Designing a minibinder against a HicA family toxin

The target is a type II toxin-antitoxin system HicA family toxin from Gammaproteobacteria, or possibly one domain of it.

Target sequence: MFSGYRPLKCTDVEKILKKLGFKEVKKTGGSHRKFKKHHCGVLFKTTLACHKGEVQAKNIRSMISQMGVSKSVFYSAIK

Starting minibinder, 83 residues: VSEEEKEYAEFRLMMSNQKKNFEEMIEESGGKNREELERILDEKFRVADASYEATRRGDEKEAERLGDLFQSLDERFMEILNQ

Predicted structure:
């Protein structure tokens, strides 16, 4: 159970990643696009796992962990 | 020195919050696969510490390798948890 997490559209997650300072690492196109960010001298890496236009709640939870942010910070960046 | 201590404290707080979230996930599952999940968590946070240190010393190649490993361990944790 992924308490307090919900799926989001891939386009919204991409906007969140960019707002939070993540840059895409270009490779071939696909459903598993990689992003990275240097923050306070630490390298954070995460993967945008897009399936039928959505990122499922379990993947959102994993991304938040990998991004080093709180759930609140992540979902607030939708605005 | 004081500024470096603040950055480390912020890093440690961030890791602590993540560890707490993962421990809650294990508890929500009723402790299924606890031993393996805890082992992966221990490795994840050792890798995070190493990644922080590699970044601080400017070893970009090692920091990137450790970032990839951290992500891989997270994926394995979630895979087992979702069995």
């Amino acid at each position: 159970m992924f308490s307090g997490y919900r799926p989001l559209k891939c386009t919204d997650v991409e906007k969140i990643l960019k707002k939070l300072g993540f840059k895409e690492v270009k490779k071939t196109g696909g459903s598993h696009r990689k992003f990275k960010k240097h923050h306070c001298g630490v390298l954070f890496k995460t993967t945008l796992a897009c399936h039928k236009g959505e990122v499922q709640a379990k993947n959102i939870r994993s991304m938040i962990s990998q991004m080093g942010v709180s759930k609140s910070v992540f979902y607030s960046a939708i605005k | 020195v004081s500024e470096e201590e603040k950055e480390y404290a912020e890093f440690r707080l961030m890791m602590s919050n993540q560890k707490k979230n993962f421990e809650e996930m294990i508890e929500e599952s009723g402790g299924k696969n606890r031993e393996e999940l805890e082992r992966i968590l221990d490795e994840k946070f050792r890798v995070a510490d190493a990644s922080y240190e590699a970044t601080r010393r400017g070893d970009e190649k090692e920091a990137e390798r450790l970032g990839d490993l951290f992500q891989s361990l997270d994926e394995r944790f979630m895979e087992i948890l979702n069995q």

Every structure and every effect on binding described here is a computed prediction, not a measurement.

Trial 1 makes two changes in the binder's third helix, Glu64Asp and Gln71Lys, and the variant is predicted to behave as a greatly improved binder. The starting design cannot be placed reliably on the target. Now Asp64 forms a salt bridge with target Lys45, while Lys71 lies against target Lys45, Thr46 and Gln66. The shorter acid may position its charge better, and lysine offers a long hydrocarbon stem for packing, but their contributions cannot be separated. This variant becomes the current lead.

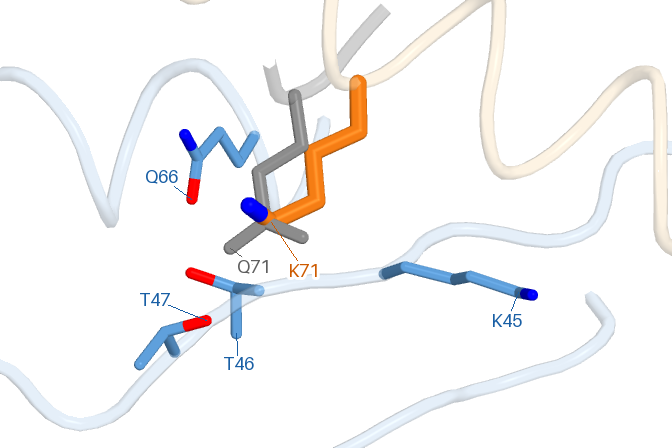
Gln71Lys, with the old side chain in gray, the new one in orange, and target Lys45, Thr46, Thr47 and Gln66 in blue. Only one of the repeated predictions is pictured each time, with dashes for its possible hydrogen bonds; only those that persist from model to model count as bonds in the text.

In trial 2, after Lys71Asn, the predicted affinity is far lower. The binder again has no dependable placement, even with Asp64 present. Asparagine is probably too short and polar to cover target Lys45, Thr46 and Gln66 as lysine does. Lys71 stays.

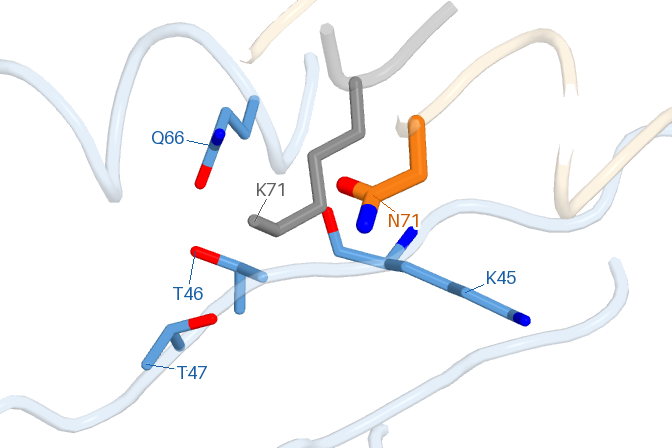
Lys71Asn beside target Lys45, Thr46, Thr47 and Gln66.

With Phe11Ser and Met78Leu applied in trial 3, binding is expected to be reduced. In the first helix, Phe11 rests on target Val42, whereas Ser11 touches target Cys40 and hydrogen bonds to its backbone. Met78 lies against target Arg61 and Ser62, which Leu78 only grazes. Binder Tyr52 also loses its backbone hydrogen bond to target Gly41. Lost packing may outweigh the new polar contact, and neither change is kept.

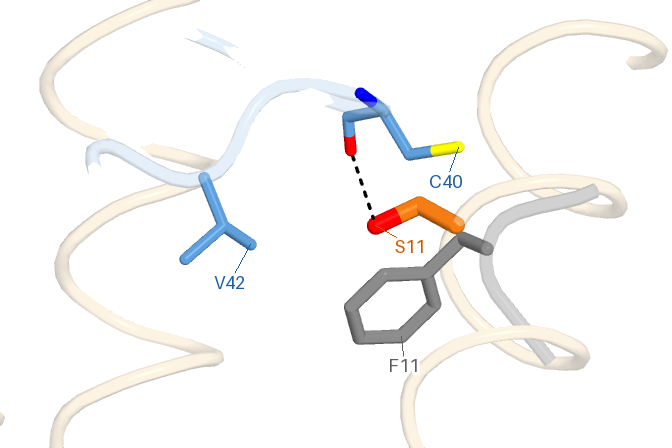
Phe11Ser with target Cys40 and Val42.

The trial 4 variant, Asn21Tyr, is modelled as about equivalent to the current lead. Asn21, in the first helix, only brushes target Val69 and Ser70, while the longer tyrosine reaches a hydrogen bond with target Tyr5. Such a bond at the rim may do little more than replace one to water. Asn21 is retained.

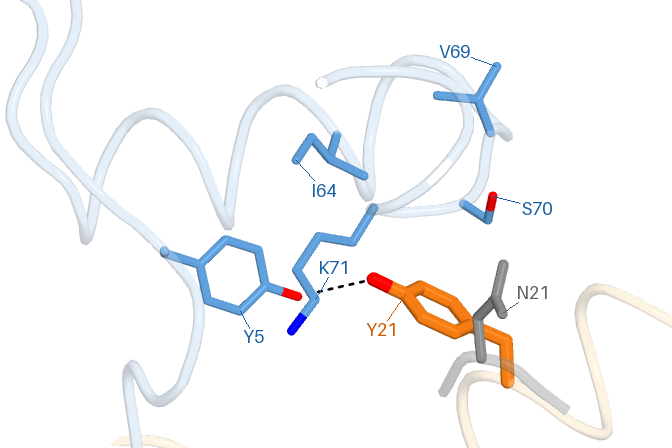
Asn21Tyr among target Tyr5, Ile64, Val69, Ser70 and Lys71.

After Met25His in trial 5, the computed affinity is higher. Met25, also in the first helix, leans on target Arg61, and histidine makes only glancing contact there. The contacts do not explain the gain. His25 joins the current lead.

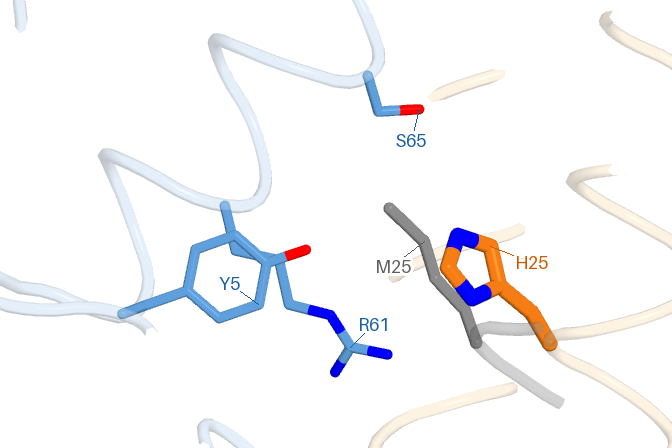
Met25His near target Tyr5, Arg61 and Ser65.

Trial 6 applies Met78Leu and Asn82Asp, and binding is predicted to be enhanced. Near the end of the third helix, Leu78 settles against target Ser62, where methionine met target Arg61 and Ser65. Asp82 keeps asparagine's contact with target Phe2 and turns a hydrogen bond with Arg61 into a salt bridge. Adding a complementary charge without altering shape is a plausible benefit, although neither change is tested alone. Both enter the current lead.

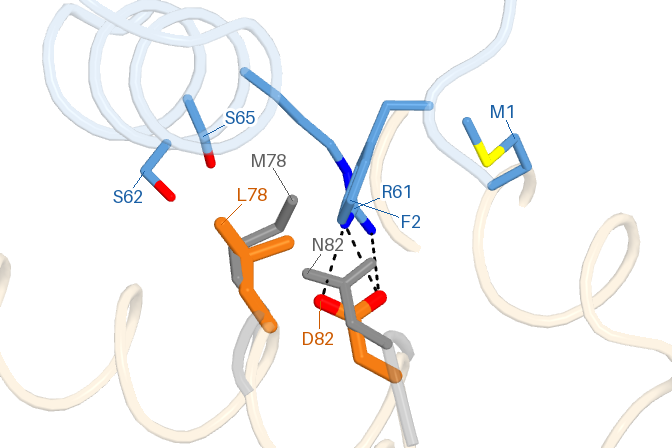
Asn82Asp and Met78Leu with target Met1, Phe2, Arg61, Ser62 and Ser65.

In trial 7, the variant with Ala48Lys and Lys71Arg is predicted to be a severely compromised binder. In the second helix, Lys48 presses on target Val42, which alanine hardly reaches. Arg71 keeps contact with target Gln66 but leaves Lys45 and Thr46, and the binder's first helix rearranges its contacts. Positive charge alone may not suffice at position 71, though a lysine against a hydrophobic valine could also be costly. The pair is discarded.

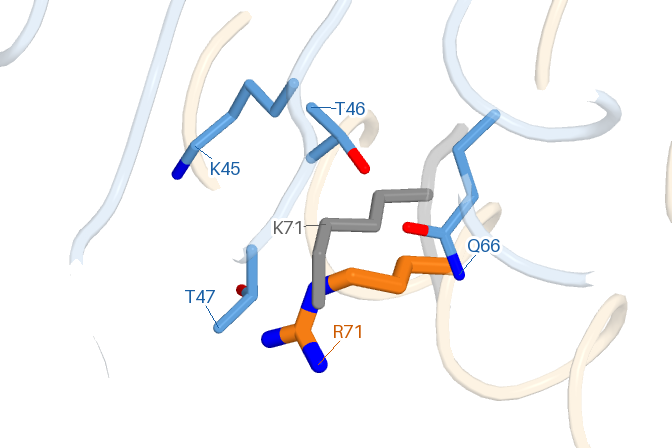
Lys71Arg beside target Lys45, Thr46, Thr47 and Gln66.

After Tyr52Asn and Thr55Gln in trial 8, the modelled affinity is much lower. In the current lead, these second-helix residues both hydrogen bond to the backbone of target Gly41, and Thr55 also nestles against target His38 and bonds to it. The variant has no reliable placement. A helix this close to a target loop may favor compact threonine over glutamine, but the loss of tyrosine could matter too. Neither change is kept.

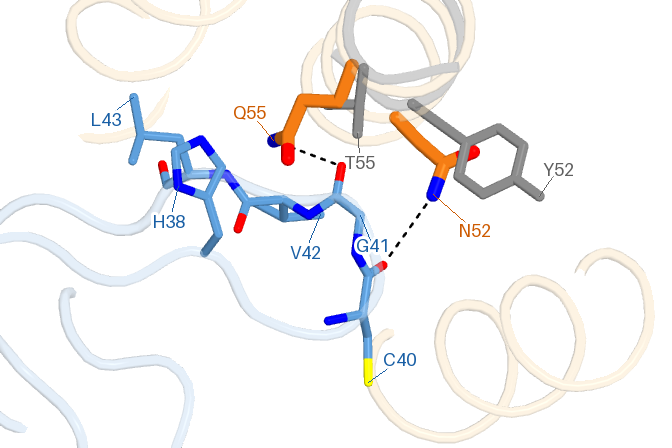
Thr55Gln and Tyr52Asn with target His38, Cys40, Gly41, Val42 and Leu43.

With Met14Leu and Phe70Tyr applied in trial 9, binding is expected to be roughly maintained. Both positions give up target Val42, but Leu14 still meets target His39, Cys40 and Phe44, and Tyr70 still meets Phe44, so the hydrophobic patch seems adequately covered. Binder Gln18 moves from target Phe44 to Gly68, binder Ser51 switches its hydrogen bond from the backbone of target Gly41 to that of Leu43, and binder Thr55 loses its bond to target His38. These contacts appear to have some latitude. The current lead is unchanged.

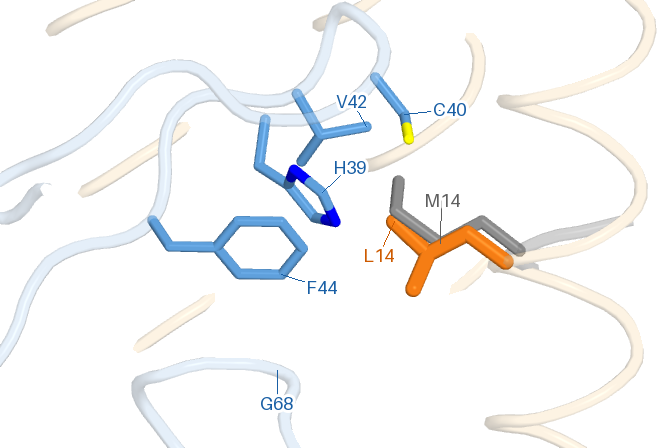
Met14Leu among target His39, Cys40, Val42, Phe44 and Gly68.

Trial 10 combines Thr55Asn with Asp64Gln, giving a much poorer predicted binder. No convincing complex emerges. In the current lead, Asp64 forms salt bridges with target Lys36 and Lys45, which neutral glutamine cannot reproduce. Asparagine also lacks the methyl group that may help Thr55 fit against target His38 and Gly41. Either loss could be responsible, and both changes are dropped.

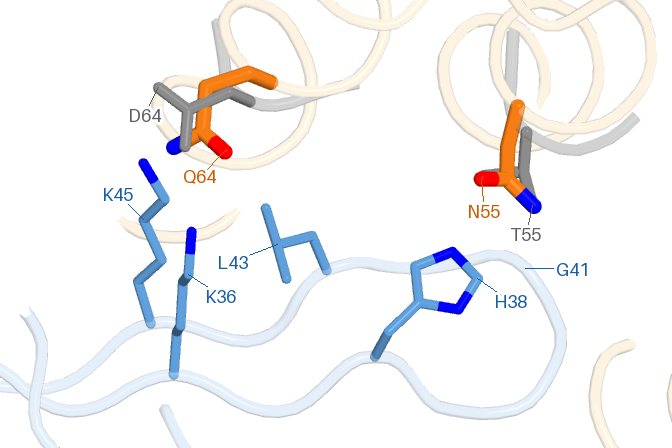
Thr55Asn and Asp64Gln, laid onto the earlier design's pose, with target Lys36, His38, Gly41, Leu43 and Lys45.

In trial 11, after Met14Ile and Leu78Asp, the computed affinity is far lower. Ile14 retains target His39 and Cys40 but misses Val42 and Phe44. Asp78 gains a salt bridge with target Arg61 and a hydrogen bond to Ser62, while nearby binder Asp74 loses its hold on target Ser65. The new polar bonds apparently fail to repay these losses, and isoleucine's branching near the backbone may suit the helix poorly. The current lead stands.

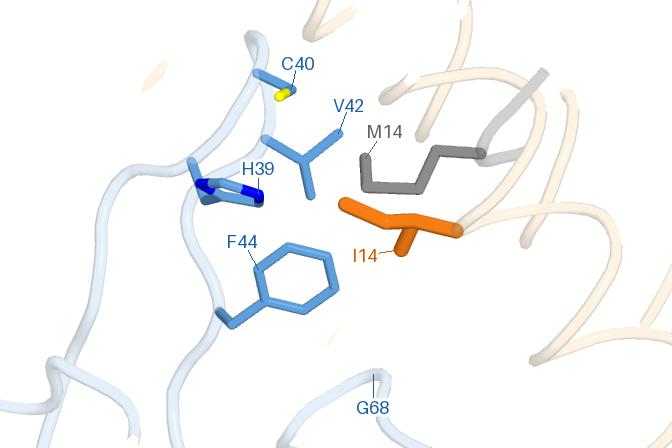
Met14Ile with target His39, Cys40, Val42, Phe44 and Gly68.

With Glu10Gly and Met14His applied in trial 12, predicted binding is sharply reduced. The variant cannot be positioned with any certainty. Glu10 only skims target Cys40, but glycine can destabilize a helix regardless of contacts. Histidine, meanwhile, is a rigid, polar replacement for a methionine that lies across target Val42 and Phe44. Both effects may contribute, and neither change is retained.

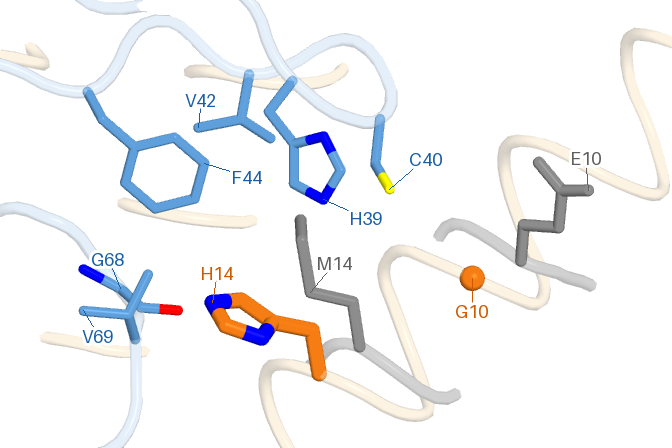
Met14His and Glu10Gly near target His39, Cys40, Val42, Phe44, Gly68 and Val69.

The trial 13 variant, Tyr52Asn with Ala63Ser, is modelled as a much weaker binder. Asn52 preserves the backbone bond to target Gly41 and adds a hydrogen bond to the backbone of target Cys40. Ala63 scarcely meets target Leu43, whereas Ser63 bonds to target His38. The links from binder Thr55 to His38 and from binder Gln18 to target Phe44 disappear, but they also do so harmlessly in trial 9, so the contacts leave this drop unexplained. The variant is set aside.

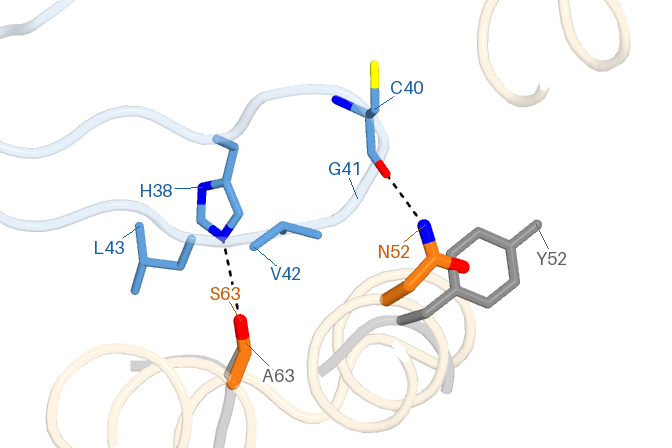
Tyr52Asn and Ala63Ser with target His38, Cys40, Gly41, Val42 and Leu43.

After Thr55Tyr and Leu78Gln in trial 14, the expected affinity is much lower. Tyr55 still touches target His38 and Gly41 but makes none of threonine's hydrogen bonds, probably because its hydroxyl sits too far out. Gln78 trades packing against target Ser62 for hydrogen bonds to Arg61 and Ser65. Binder Phe70 also leaves target Val42, and binder Glu75 loses its bond to target Gln66. Thr55 and Leu78 stay.

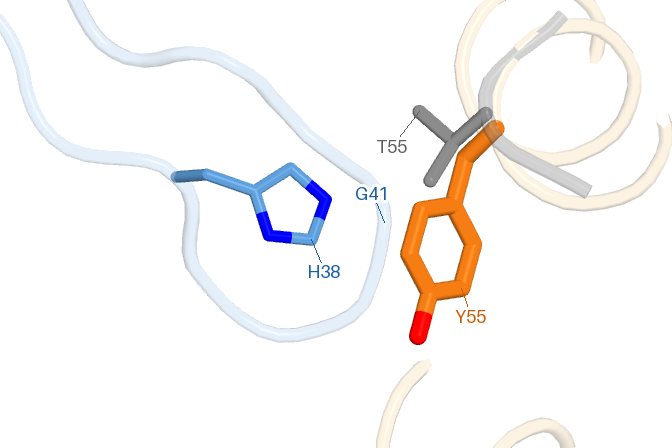
Thr55Tyr beside target His38 and Gly41.

Trial 15 applies Met14Gln and Tyr52Lys, and binding is predicted to be greatly reduced. The binder shifts on the target. Gln14 leaves methionine's patch for faint contacts around target Ile64 and Val69, while Lys52 bonds to the backbone of target Cys40 in place of Gly41. Binder Phe11 also loses target Val42. This fits a need for a nonpolar residue at position 14, without isolating it. Neither change is carried forward.

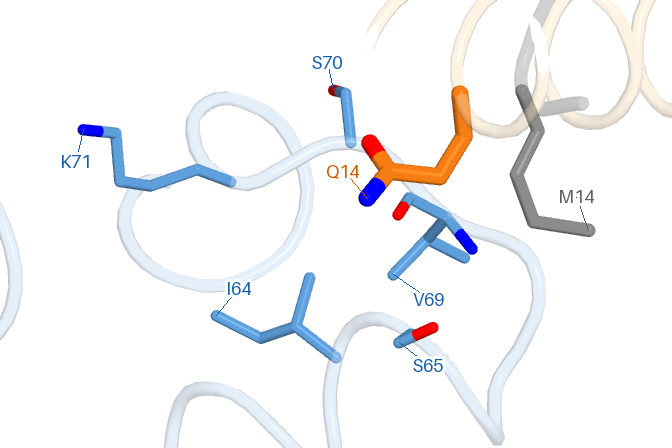
Met14Gln, with the old binder laid onto the new pose, near target Ile64, Ser65, Val69, Ser70 and Lys71.

In trial 16, the variant with Lys71Glu and Glu75Asp is computed to be a badly compromised binder. It finds no trustworthy placement. Glutamate at position 71 might seem a good partner for target Lys45, but it shortens the stem that lies along that part of the target. Aspartate at position 75 may likewise fall short of the hydrogen bond to target Gln66. Both changes are rejected.

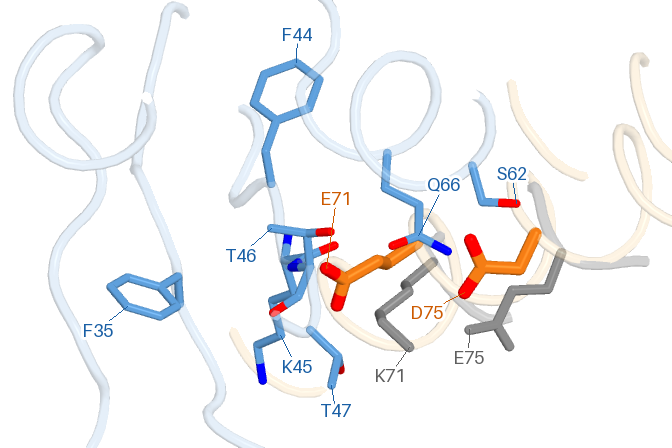
Lys71Glu and Glu75Asp, laid onto the earlier design's pose, with target residues including Lys45, Thr46 and Gln66.

After Ser51Ala and Leu78Ile in trial 17, the predicted affinity is far lower. The arrangement of the complex becomes uncertain. Alanine removes the hydroxyl available to bond with the backbone of target Gly41, and isoleucine alters the shape presented to target Ser62. Ser51 can switch backbone partners, as in trial 9, but may need to have one. The current lead is kept.

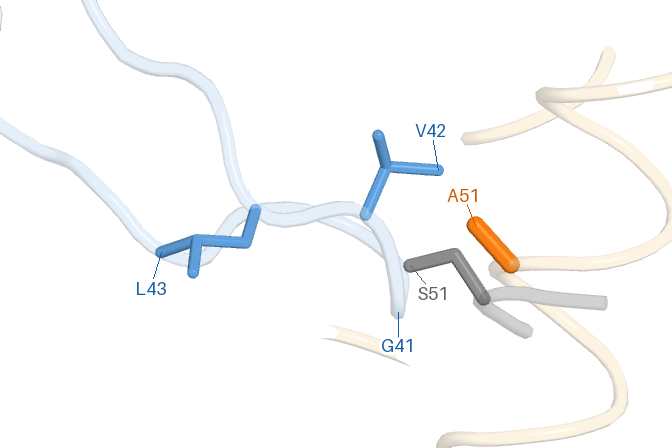
Ser51Ala beside target Gly41, Val42 and Leu43.

With Asp64Ser and Leu78Phe applied in trial 18, binding is expected to be strongly reduced. Again the binder has no well-defined position. Serine cannot replace the salt bridges to target Lys36 and Lys45, and phenylalanine may be too bulky beside target Ser62. Neither change is adopted.

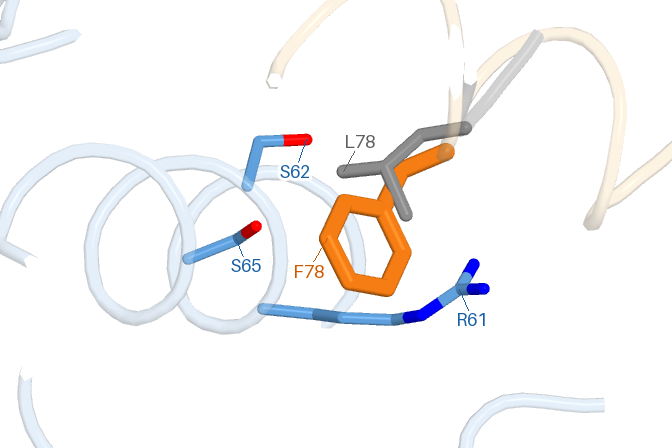
Leu78Phe, laid onto the earlier design's pose, with target Arg61, Ser62 and Ser65.

The best design overall comes from trial 6 and carries Met25His, Glu64Asp, Gln71Lys, Met78Leu and Asn82Asp. It is predicted to bind far better than the starting design, through a confidently modelled interface.

Final sequence: VSEEEKEYAEFRLMMSNQKKNFEEHIEESGGKNREELERILDEKFRVADASYEATRRGDEKEADRLGDLFKSLDERFLEILDQ

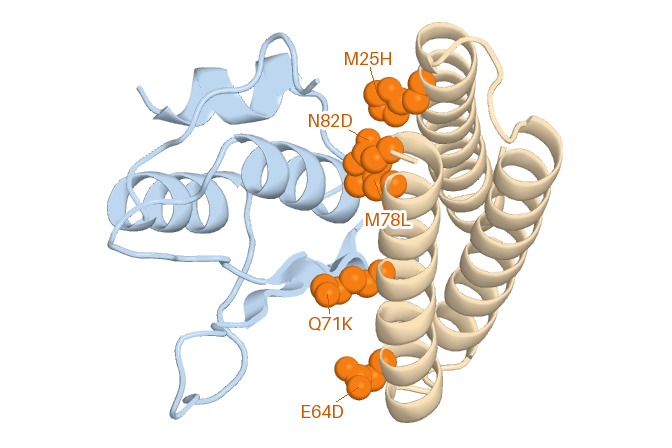
The whole final complex, with the target in pale blue, the binder in pale orange, and the side chains that differ from the start as orange spheres.

The predictions favor a binder whose third helix brings acids to the target's basic residues: Asp64 to target Lys36 and Lys45, Asp68 to Lys45, and Asp82 to Arg61. They also favor lysine at binder position 71, lying along target Lys45, Thr46 and Gln66, a preference supported by a single change. Binder Asp74 and Glu75 add hydrogen bonds to target Ser65 and Gln66, and Leu78 supplies a medium-sized nonpolar contact with target Ser62. Histidine is preferred to methionine at binder position 25, for reasons that remain unclear.

Around target Val42 and Phe44, the predictions favor hydrophobic cover from binder Phe11, Met14 and Phe70, with Leu14 and Tyr70 tolerated together. The target loop at Gly41 is held by the backbone of binder Tyr52 and by the small hydroxyl-bearing residues Ser51 and Thr55.

What to avoid is less certain, because most changes come in pairs. On the binder, the predictions disfavor variants that replace Lys71, neutralize Asp64, put a polar or beta-branched residue at position 14 or 78, enlarge Thr55, replace Tyr52 or remove the hydroxyl of Ser51. They also give no reason to trade existing packing for extra hydrogen bonds.